A lone tyrosine stands out among the leucines, valines and alanines of a largely helical site on the mobilization protein of Telmatospirillum siberiense, the target of a 94-residue minibinder. Structures and outcomes alike were computed, each effect coming from a comparison of predicted interfaces rather than from measurement.

Target sequence: MLDQAREATMGQVEELEARRAKLEARLAEVKRRQKAVEQAAVARTASADRKVDARRKIVLGGVLLALLRSNPAALDYMRRALPPLAAERDRPLLTTVLDGLGAPVSGQNGDRAVV

Starting binder: SPLLDLIERIQRKIDELARRRRARENADGGDDDDDDDDDDDDDDDDDLDNLRFFIRFFRIVRGLAIVLMADGSLSSEARSRFMSFFSALLALLS

The predicted pose of the binder on its target:
Amino acid sequence: MLDQAREATMGQVEELEARRAKLEARLAEVKRRQKAVEQAAVARTASADRKVDARRKIVLGGVLLALLRSNPAALDYMRRALPPLAAERDRPLLTTVLDGLGAPVSGQNGDRAVV
Amino acid sequence: SPLLDLIERIQRKIDELARRRRARENADGGDDDDDDDDDDDDDDDDDLDNLRFFIRFFRIVRGLAIVLMADGSLSSEARSRFMSFFSALLALLS
């Protein structure tokens, strides 16, 4: 009788401990999923911010190039002033772009200019 | 003249950045002498370097606006497009 009562009590303790471990595992899983959701949201915000920044640069660059293409004095100034401000690795590309704008006779039109 | 007004706005931006640069130099302590000694220490110098970069950048932008005002025949369309560009640039970099 005492051995059966002791065995039943030890069984209850083991069952309660197993139940606690299961709840702790469930809590840990919820915490991992919550953290993953938070990290995914941060990553999406950072990606969206990079896309907005890239779009702004593309739009500003396109507007500037169009302005320089239509204004030879402005283009000449920027050919001299802008490259020293750029990082050294970017200067060849920038110089190539600015030199390409200087074609004084270029009858090429985009077909989509009509839209 | 709207282009002259814009040149003045760019100059005010340059002056603002120059004030921030000088304030940051003074907070580093006593640059009354030549402040070239140390091997650039640096990491907070990134903000100072950014101020110096943008001062040079806006001086170039101001020079472009002056060239457009003084030297080119500036059509109304070209003026409007440059005004929009400069205004957008000032708004994004403010």

The binder faced the site with its second and third helices. Each variant was compared with its parent, the best design up to that point. Substitutions are always in the binder, and target residues are labeled as such.

The first variant had valine in place of Ile60, a second-helix residue that lay against target Tyr77, Ala81 and Leu85 and made a backbone hydrogen bond to that tyrosine. Predicted binding was improved, and this became the parent. Valine kept the bond and traded packing on target Tyr77 for Met78, suggesting that the shorter branched side chain sat better there.

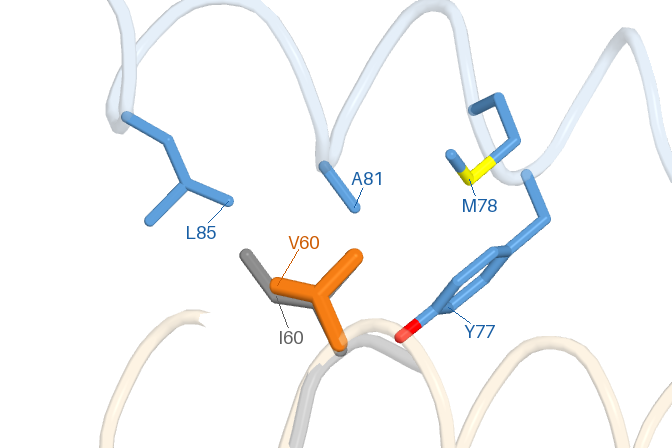
Valine in place of Ile60 near target Tyr77, Met78, Ala81 and Leu85, with the old side chain gray, the new one orange and target residues blue. Dashes in these pictures mark polar contacts in a single prediction; the discussion ignores those that don't recur across predictions.

Histidine was tried in place of Asp43, which had no lasting target contact. Predicted binding was essentially unchanged, and the parent was kept. The histidine also stayed clear of the target.

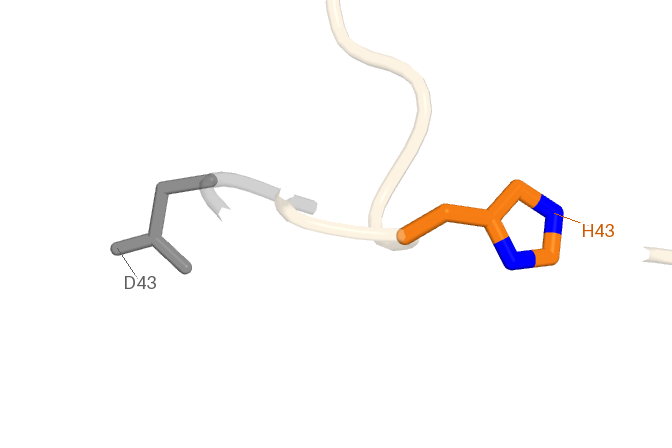
Histidine in place of Asp43, with the old binder overlaid on the new pose and no target residue near enough to draw.

Next came threonine in place of Arg56, methionine in place of Phe57, alanine in place of Val60 and tyrosine in place of Phe82. Arg56 and Phe57 had rested on target Leu85, Val60 on target Met78, Ala81 and Leu85, and Phe82 on target Leu67 and Asn71. The calculation strongly disfavored the set and gave no reliable pose. Smaller side chains may have left target Leu85 poorly covered.

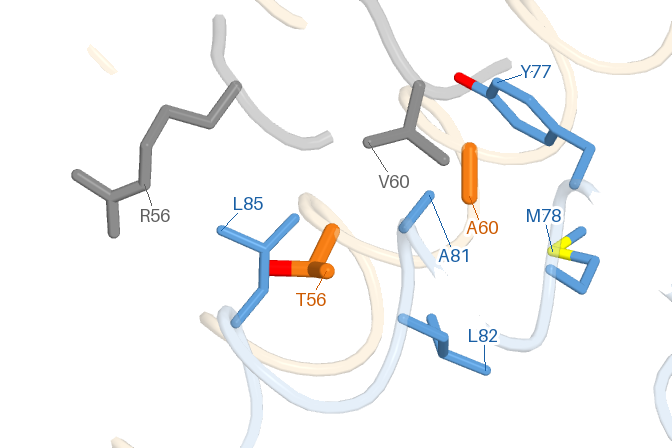
Alanine in place of Val60 and threonine in place of Arg56, near target Tyr77, Met78, Ala81 and Leu85.

Another variant combined leucine in place of Arg56, glycine in place of Leu64, valine in place of Phe82 and tyrosine in place of Phe85. Leu64 had contacted target Ala74, Tyr77 and Met78, and Phe85 target Leu60, Val63, Leu64 and Leu67. Predicted binding was sharply reduced, and the binder's position became uncertain. Glycine removes packing and weakens helices, while tyrosine brings a hydroxyl to a nonpolar surface; either could have contributed.

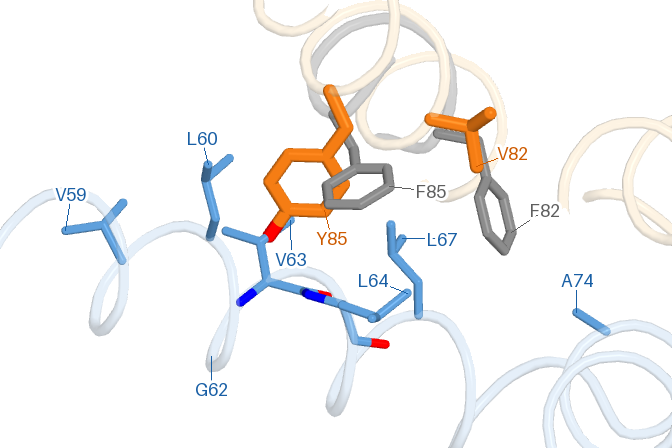
Tyrosine in place of Phe85 and valine in place of Phe82, overlaid on the parent's pose near target Leu60, Val63, Leu64 and Leu67.

Glutamine was introduced in place of Leu92, which lay against target Arg56 near the end of the third helix. This was predicted to destabilize the complex greatly. Glutamine only grazed the arginine, whose long carbon stem probably suits a nonpolar partner.

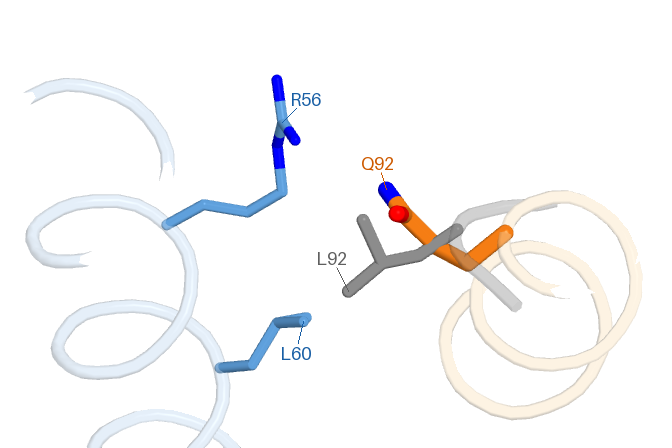
Glutamine in place of Leu92, near target Arg56 and Leu60.

The second helix then received leucine in place of Arg59, isoleucine in place of Leu64, threonine in place of Leu68 and histidine in place of Asp71. Besides the packing of Leu64, Arg59 had brushed target Tyr77, Leu68 had brushed target Asn71 and Ala74, and Asp71 had hydrogen-bonded to target Asn71. The variant was heavily disfavored by the calculation. No dependable pose emerged, though side chains branching close to the backbone at 64 and 68 may have strained the helix.

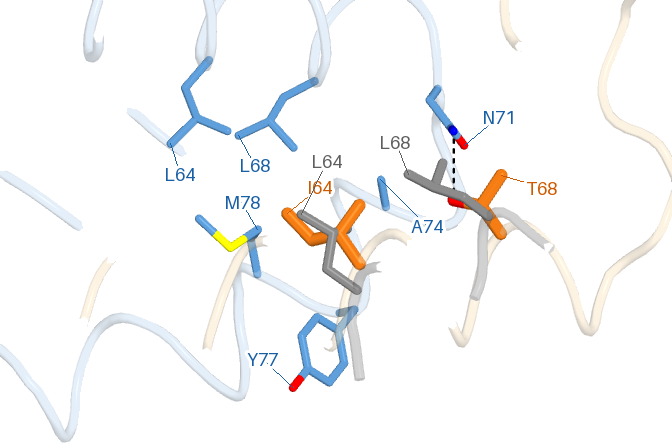
Isoleucine in place of Leu64 and threonine in place of Leu68, near target Asn71, Ala74, Tyr77 and Met78.

Lysine in place of Phe53, phenylalanine in place of Arg56, and tyrosines in place of Phe57 and Leu64 were tested together. The first three had all touched target Leu85. Predicted binding fell steeply, and the model could not settle on a placement. Charge beside that leucine or crowding at binder position 64 were plausible causes.

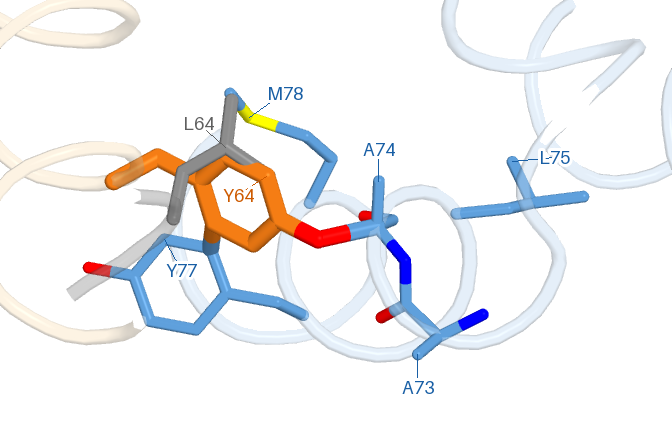
Tyrosine in place of Leu64, near target Ala74, Tyr77 and Met78.

A further variant carried alanine in place of Arg56, asparagine in place of Phe57, tyrosine in place of Val60 and methionine in place of Phe85. The first three had shared target Leu85, while Phe85 covered the patch around target Val63. A large destabilization was predicted, with no trustworthy pose. Tyrosine may have been too bulky for the space valine occupied.

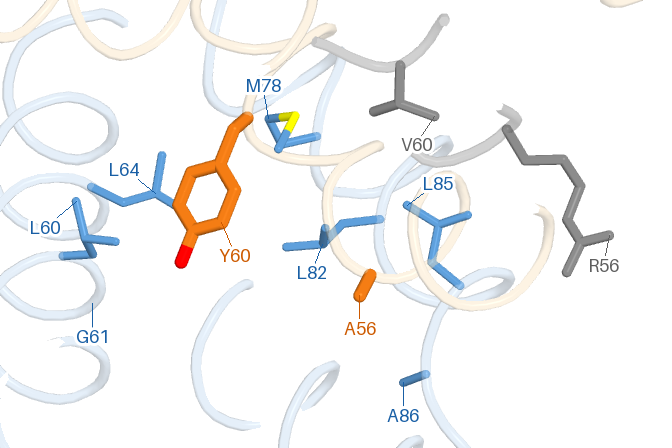
Tyrosine in place of Val60 and alanine in place of Arg56, overlaid on the parent's pose near target Met78, Leu82 and Leu85.

Glycine in place of Asp31 was combined with histidines in place of Asp43 and Arg81 and isoleucine in place of Ala88. Only Arg81 had steadily touched the target, at Leu67. The calculation favored this variant, which became the parent. His81 reached target Ala66 as well as Leu67, and Ile88 packed against target Val59 and Leu60. Binder Leu64 and Leu68 gained contact with target Leu67 as Phe85 lost it. Broader nonpolar coverage likely helped, since positions 31 and 43 remained out of contact, but neither third-helix substitution was tested alone.

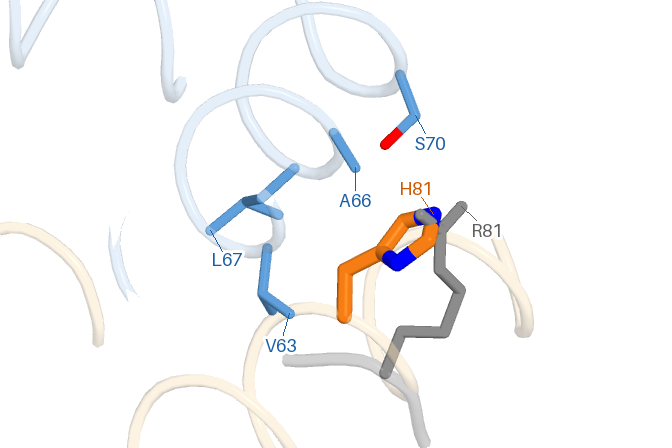
Histidine in place of Arg81, near target Val63, Ala66, Leu67 and Ser70.

The following variant had phenylalanine in place of Val67, leucine in place of Asp71, alanine in place of Glu77 and glutamine in place of Leu89. In that order, the old residues had packed on target Ala73 and Tyr77, hydrogen-bonded to target Asn71, skimmed target Ser70 and contacted target Leu60. Predicted binding was much reduced, leaving the pose unresolved. Losing the hydrogen bond or setting an amide against target Leu60 could have been costly.

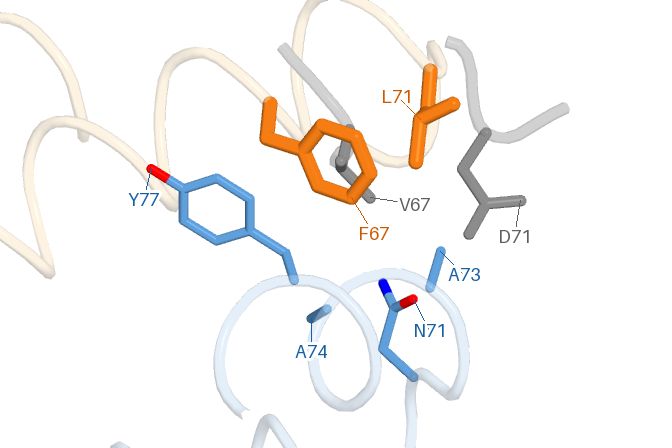
Phenylalanine in place of Val67 and leucine in place of Asp71, near target Asn71, Ala73 and Tyr77.

Phenylalanine in place of Val67 was also tried with alanine in place of Asn26, leucine in place of Phe82 and methionine in place of Leu89. Asn26 had made no steady contact, while Phe82 and Leu89 had touched target Leu67 and Leu60, respectively. Predicted binding was about the same, so the parent stayed. Phe67 kept target Tyr77 but not Ala73, Leu82 kept its partner, and Met89 made only slight contact. New packing by binder Phe57 and Val61 perhaps offset losses that included the backbone hydrogen bond of Val60.

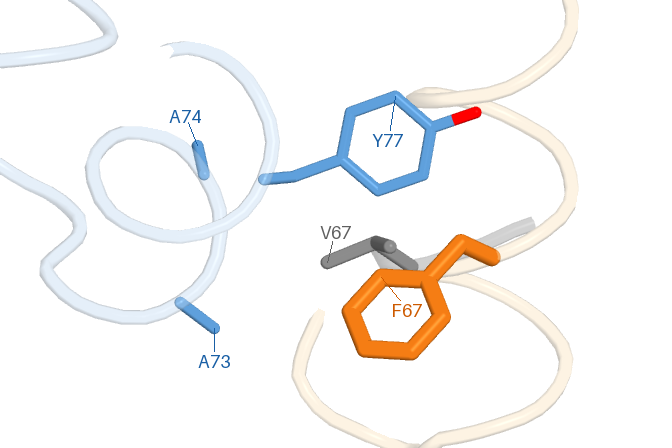
Phenylalanine in place of Val67, near target Ala73, Ala74 and Tyr77.

Glutamine in place of Arg56 was joined by arginine in place of Ile88, methionine in place of Ala91 and glutamate in place of Leu92. Binder Arg56 by now hydrogen-bonded to the backbone of target Pro84; Ile88 covered target Val59 and Leu60, and Ala91 and Leu92 bordered target Arg56. These substitutions were predicted to destabilize the complex severely, and no firm pose was found. Charges probably suited these packing positions poorly, even glutamate beside an arginine.

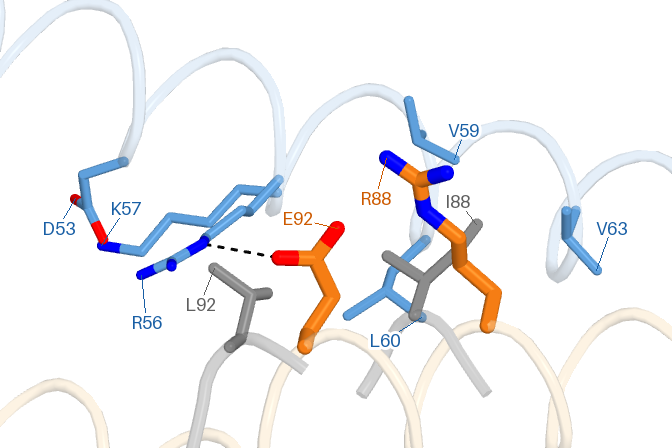
Arginine in place of Ile88 and glutamate in place of Leu92, near target Arg56, Lys57, Val59 and Leu60.

Isoleucine was examined in place of Val67, the neighbor of target Ala73 and Tyr77. The calculation strongly disfavored it. Both contacts persisted, but binder Arg56 lost its bond to target Pro84, and binder Leu64 left target Leu67. The helix may have shifted, though the contacts did not explain so large an effect; size alone seemed insufficient, as phenylalanine had been tolerated in one combination.

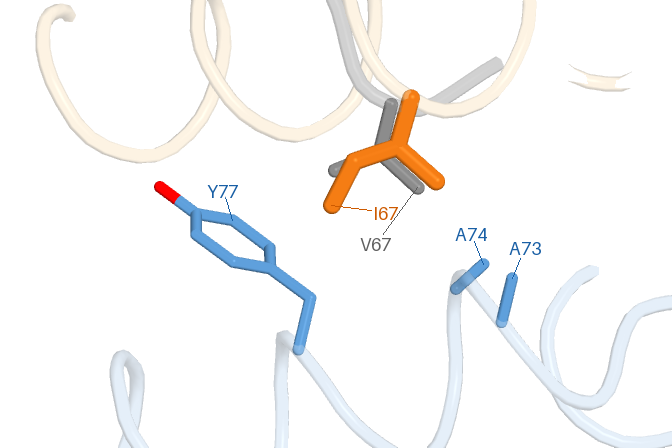
Isoleucine in place of Val67, near target Ala73, Ala74 and Tyr77.

Lysine in place of Arg56 was tested with glutamate in place of Leu68 and glutamines in place of Leu64 and Leu74. Arg56 had engaged target Pro84 and Leu85, and Leu64 target Leu67, Ala74, Tyr77 and Met78. Leu68 had packed on target Leu67 and Asn71, and Leu74, in a loop, had grazed that asparagine. Predicted binding dropped greatly, with no credible placement. Polar groups at 64 and 68 would presumably shed water without finding enough hydrogen-bond partners.

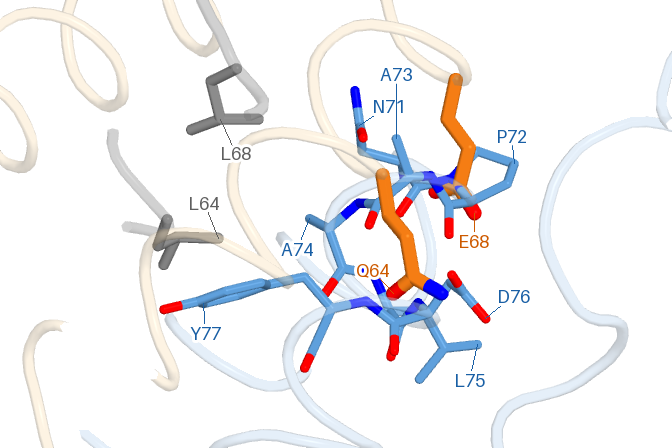
Glutamine in place of Leu64 and glutamate in place of Leu68, overlaid on the parent's pose near target Asn71, Ala74 and Tyr77.

Leucine in place of Asp36 and glycine in place of Ser76, both out of contact, accompanied methionine in place of Phe57 and isoleucine in place of Phe85. Phe57 had touched target Leu85, and Phe85 target Leu60 and Leu64. The combination was predicted to stabilize the complex and became the parent. Met57 and Ile85 kept those partners, Ile85 and His81 added target Val63, and Ile88 and Ala91 settled against target Arg56. Binder Leu64 and Phe82 left target Leu67, and the hydrogen bond of Asp71 disappeared. The smaller isoleucine may have let the third helix sit closer, though its effect was not isolated.

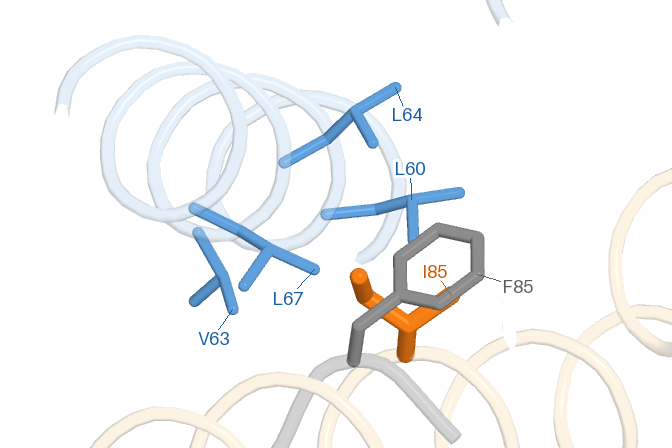
Isoleucine in place of Phe85, near target Leu60, Val63, Leu64 and Leu67.

Glutamate was tried in place of Asp46, which had no steady partner on the target. The calculation showed no real preference, and the parent was retained. Glutamate kept the charge and likewise made no lasting contact.

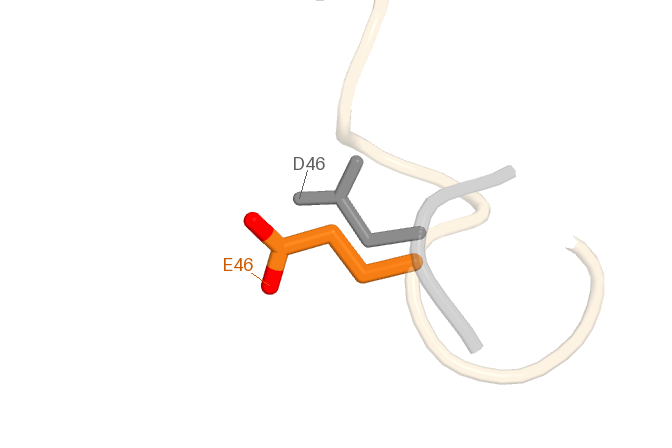
Glutamate in place of Asp46, with no target residue near enough to draw.

Asparagine in place of Arg56 was combined with threonine in place of Leu64, alanine in place of Ile85 and tyrosine in place of Leu92. In that order, the old residues had engaged target Pro84 and Leu85; target Ala74, Tyr77 and Met78; target Leu60, Val63 and Leu64; and target Asp53, Arg56 and Lys57. Predicted binding was greatly reduced, and the pose was indeterminate. Shortened side chains probably weakened packing on both helices at once.

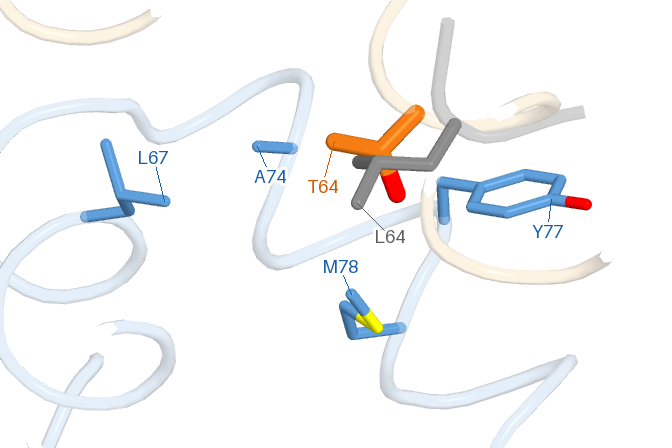
Threonine in place of Leu64, near target Leu67, Ala74, Tyr77 and Met78.

The best design overall carried Gly31, Leu36, His43, Met57, Val60, Gly76, His81, Ile85 and Ile88. Its interface was modelled with confidence, and its predicted binding was far better than that of the starting binder.

Final binder: SPLLDLIERIQRKIDELARRRRARENADGGGDDDDLDDDDDDHDDDDLDNLRFFIRMFRVVRGLAIVLMADGSLSGEARSHFMSIFSILLALLS

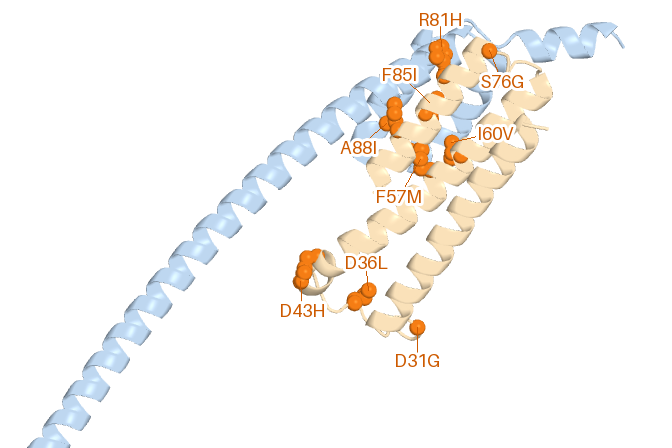
The final complex, with the target pale blue, the binder pale orange and side chains that differ from the start shown as orange spheres.

Overall, the predictions favored close, mostly aliphatic packing from two binder helices. On the second helix, Met57, Val60, Leu64 and Val67 covered the target from Ala73 to Leu85, with valine preferred to isoleucine at both 60 and 67. On the third, His81, Ile85, Ile88 and Leu89 covered the target from Val59 to Leu67, and position 92 favored leucine over glutamine against target Arg56. Side-chain hydrogen bonds lay at the edges, from binder Arg56 to the backbone of target Pro84 and from binder Ser73 to target Asn71. The predictions argued against polar or charged residues at binder positions 64, 68, 88, 89 and 92, against very small or bulky ones at 60 and 64, and against replacing binder Arg56, although most of that evidence came from grouped substitutions.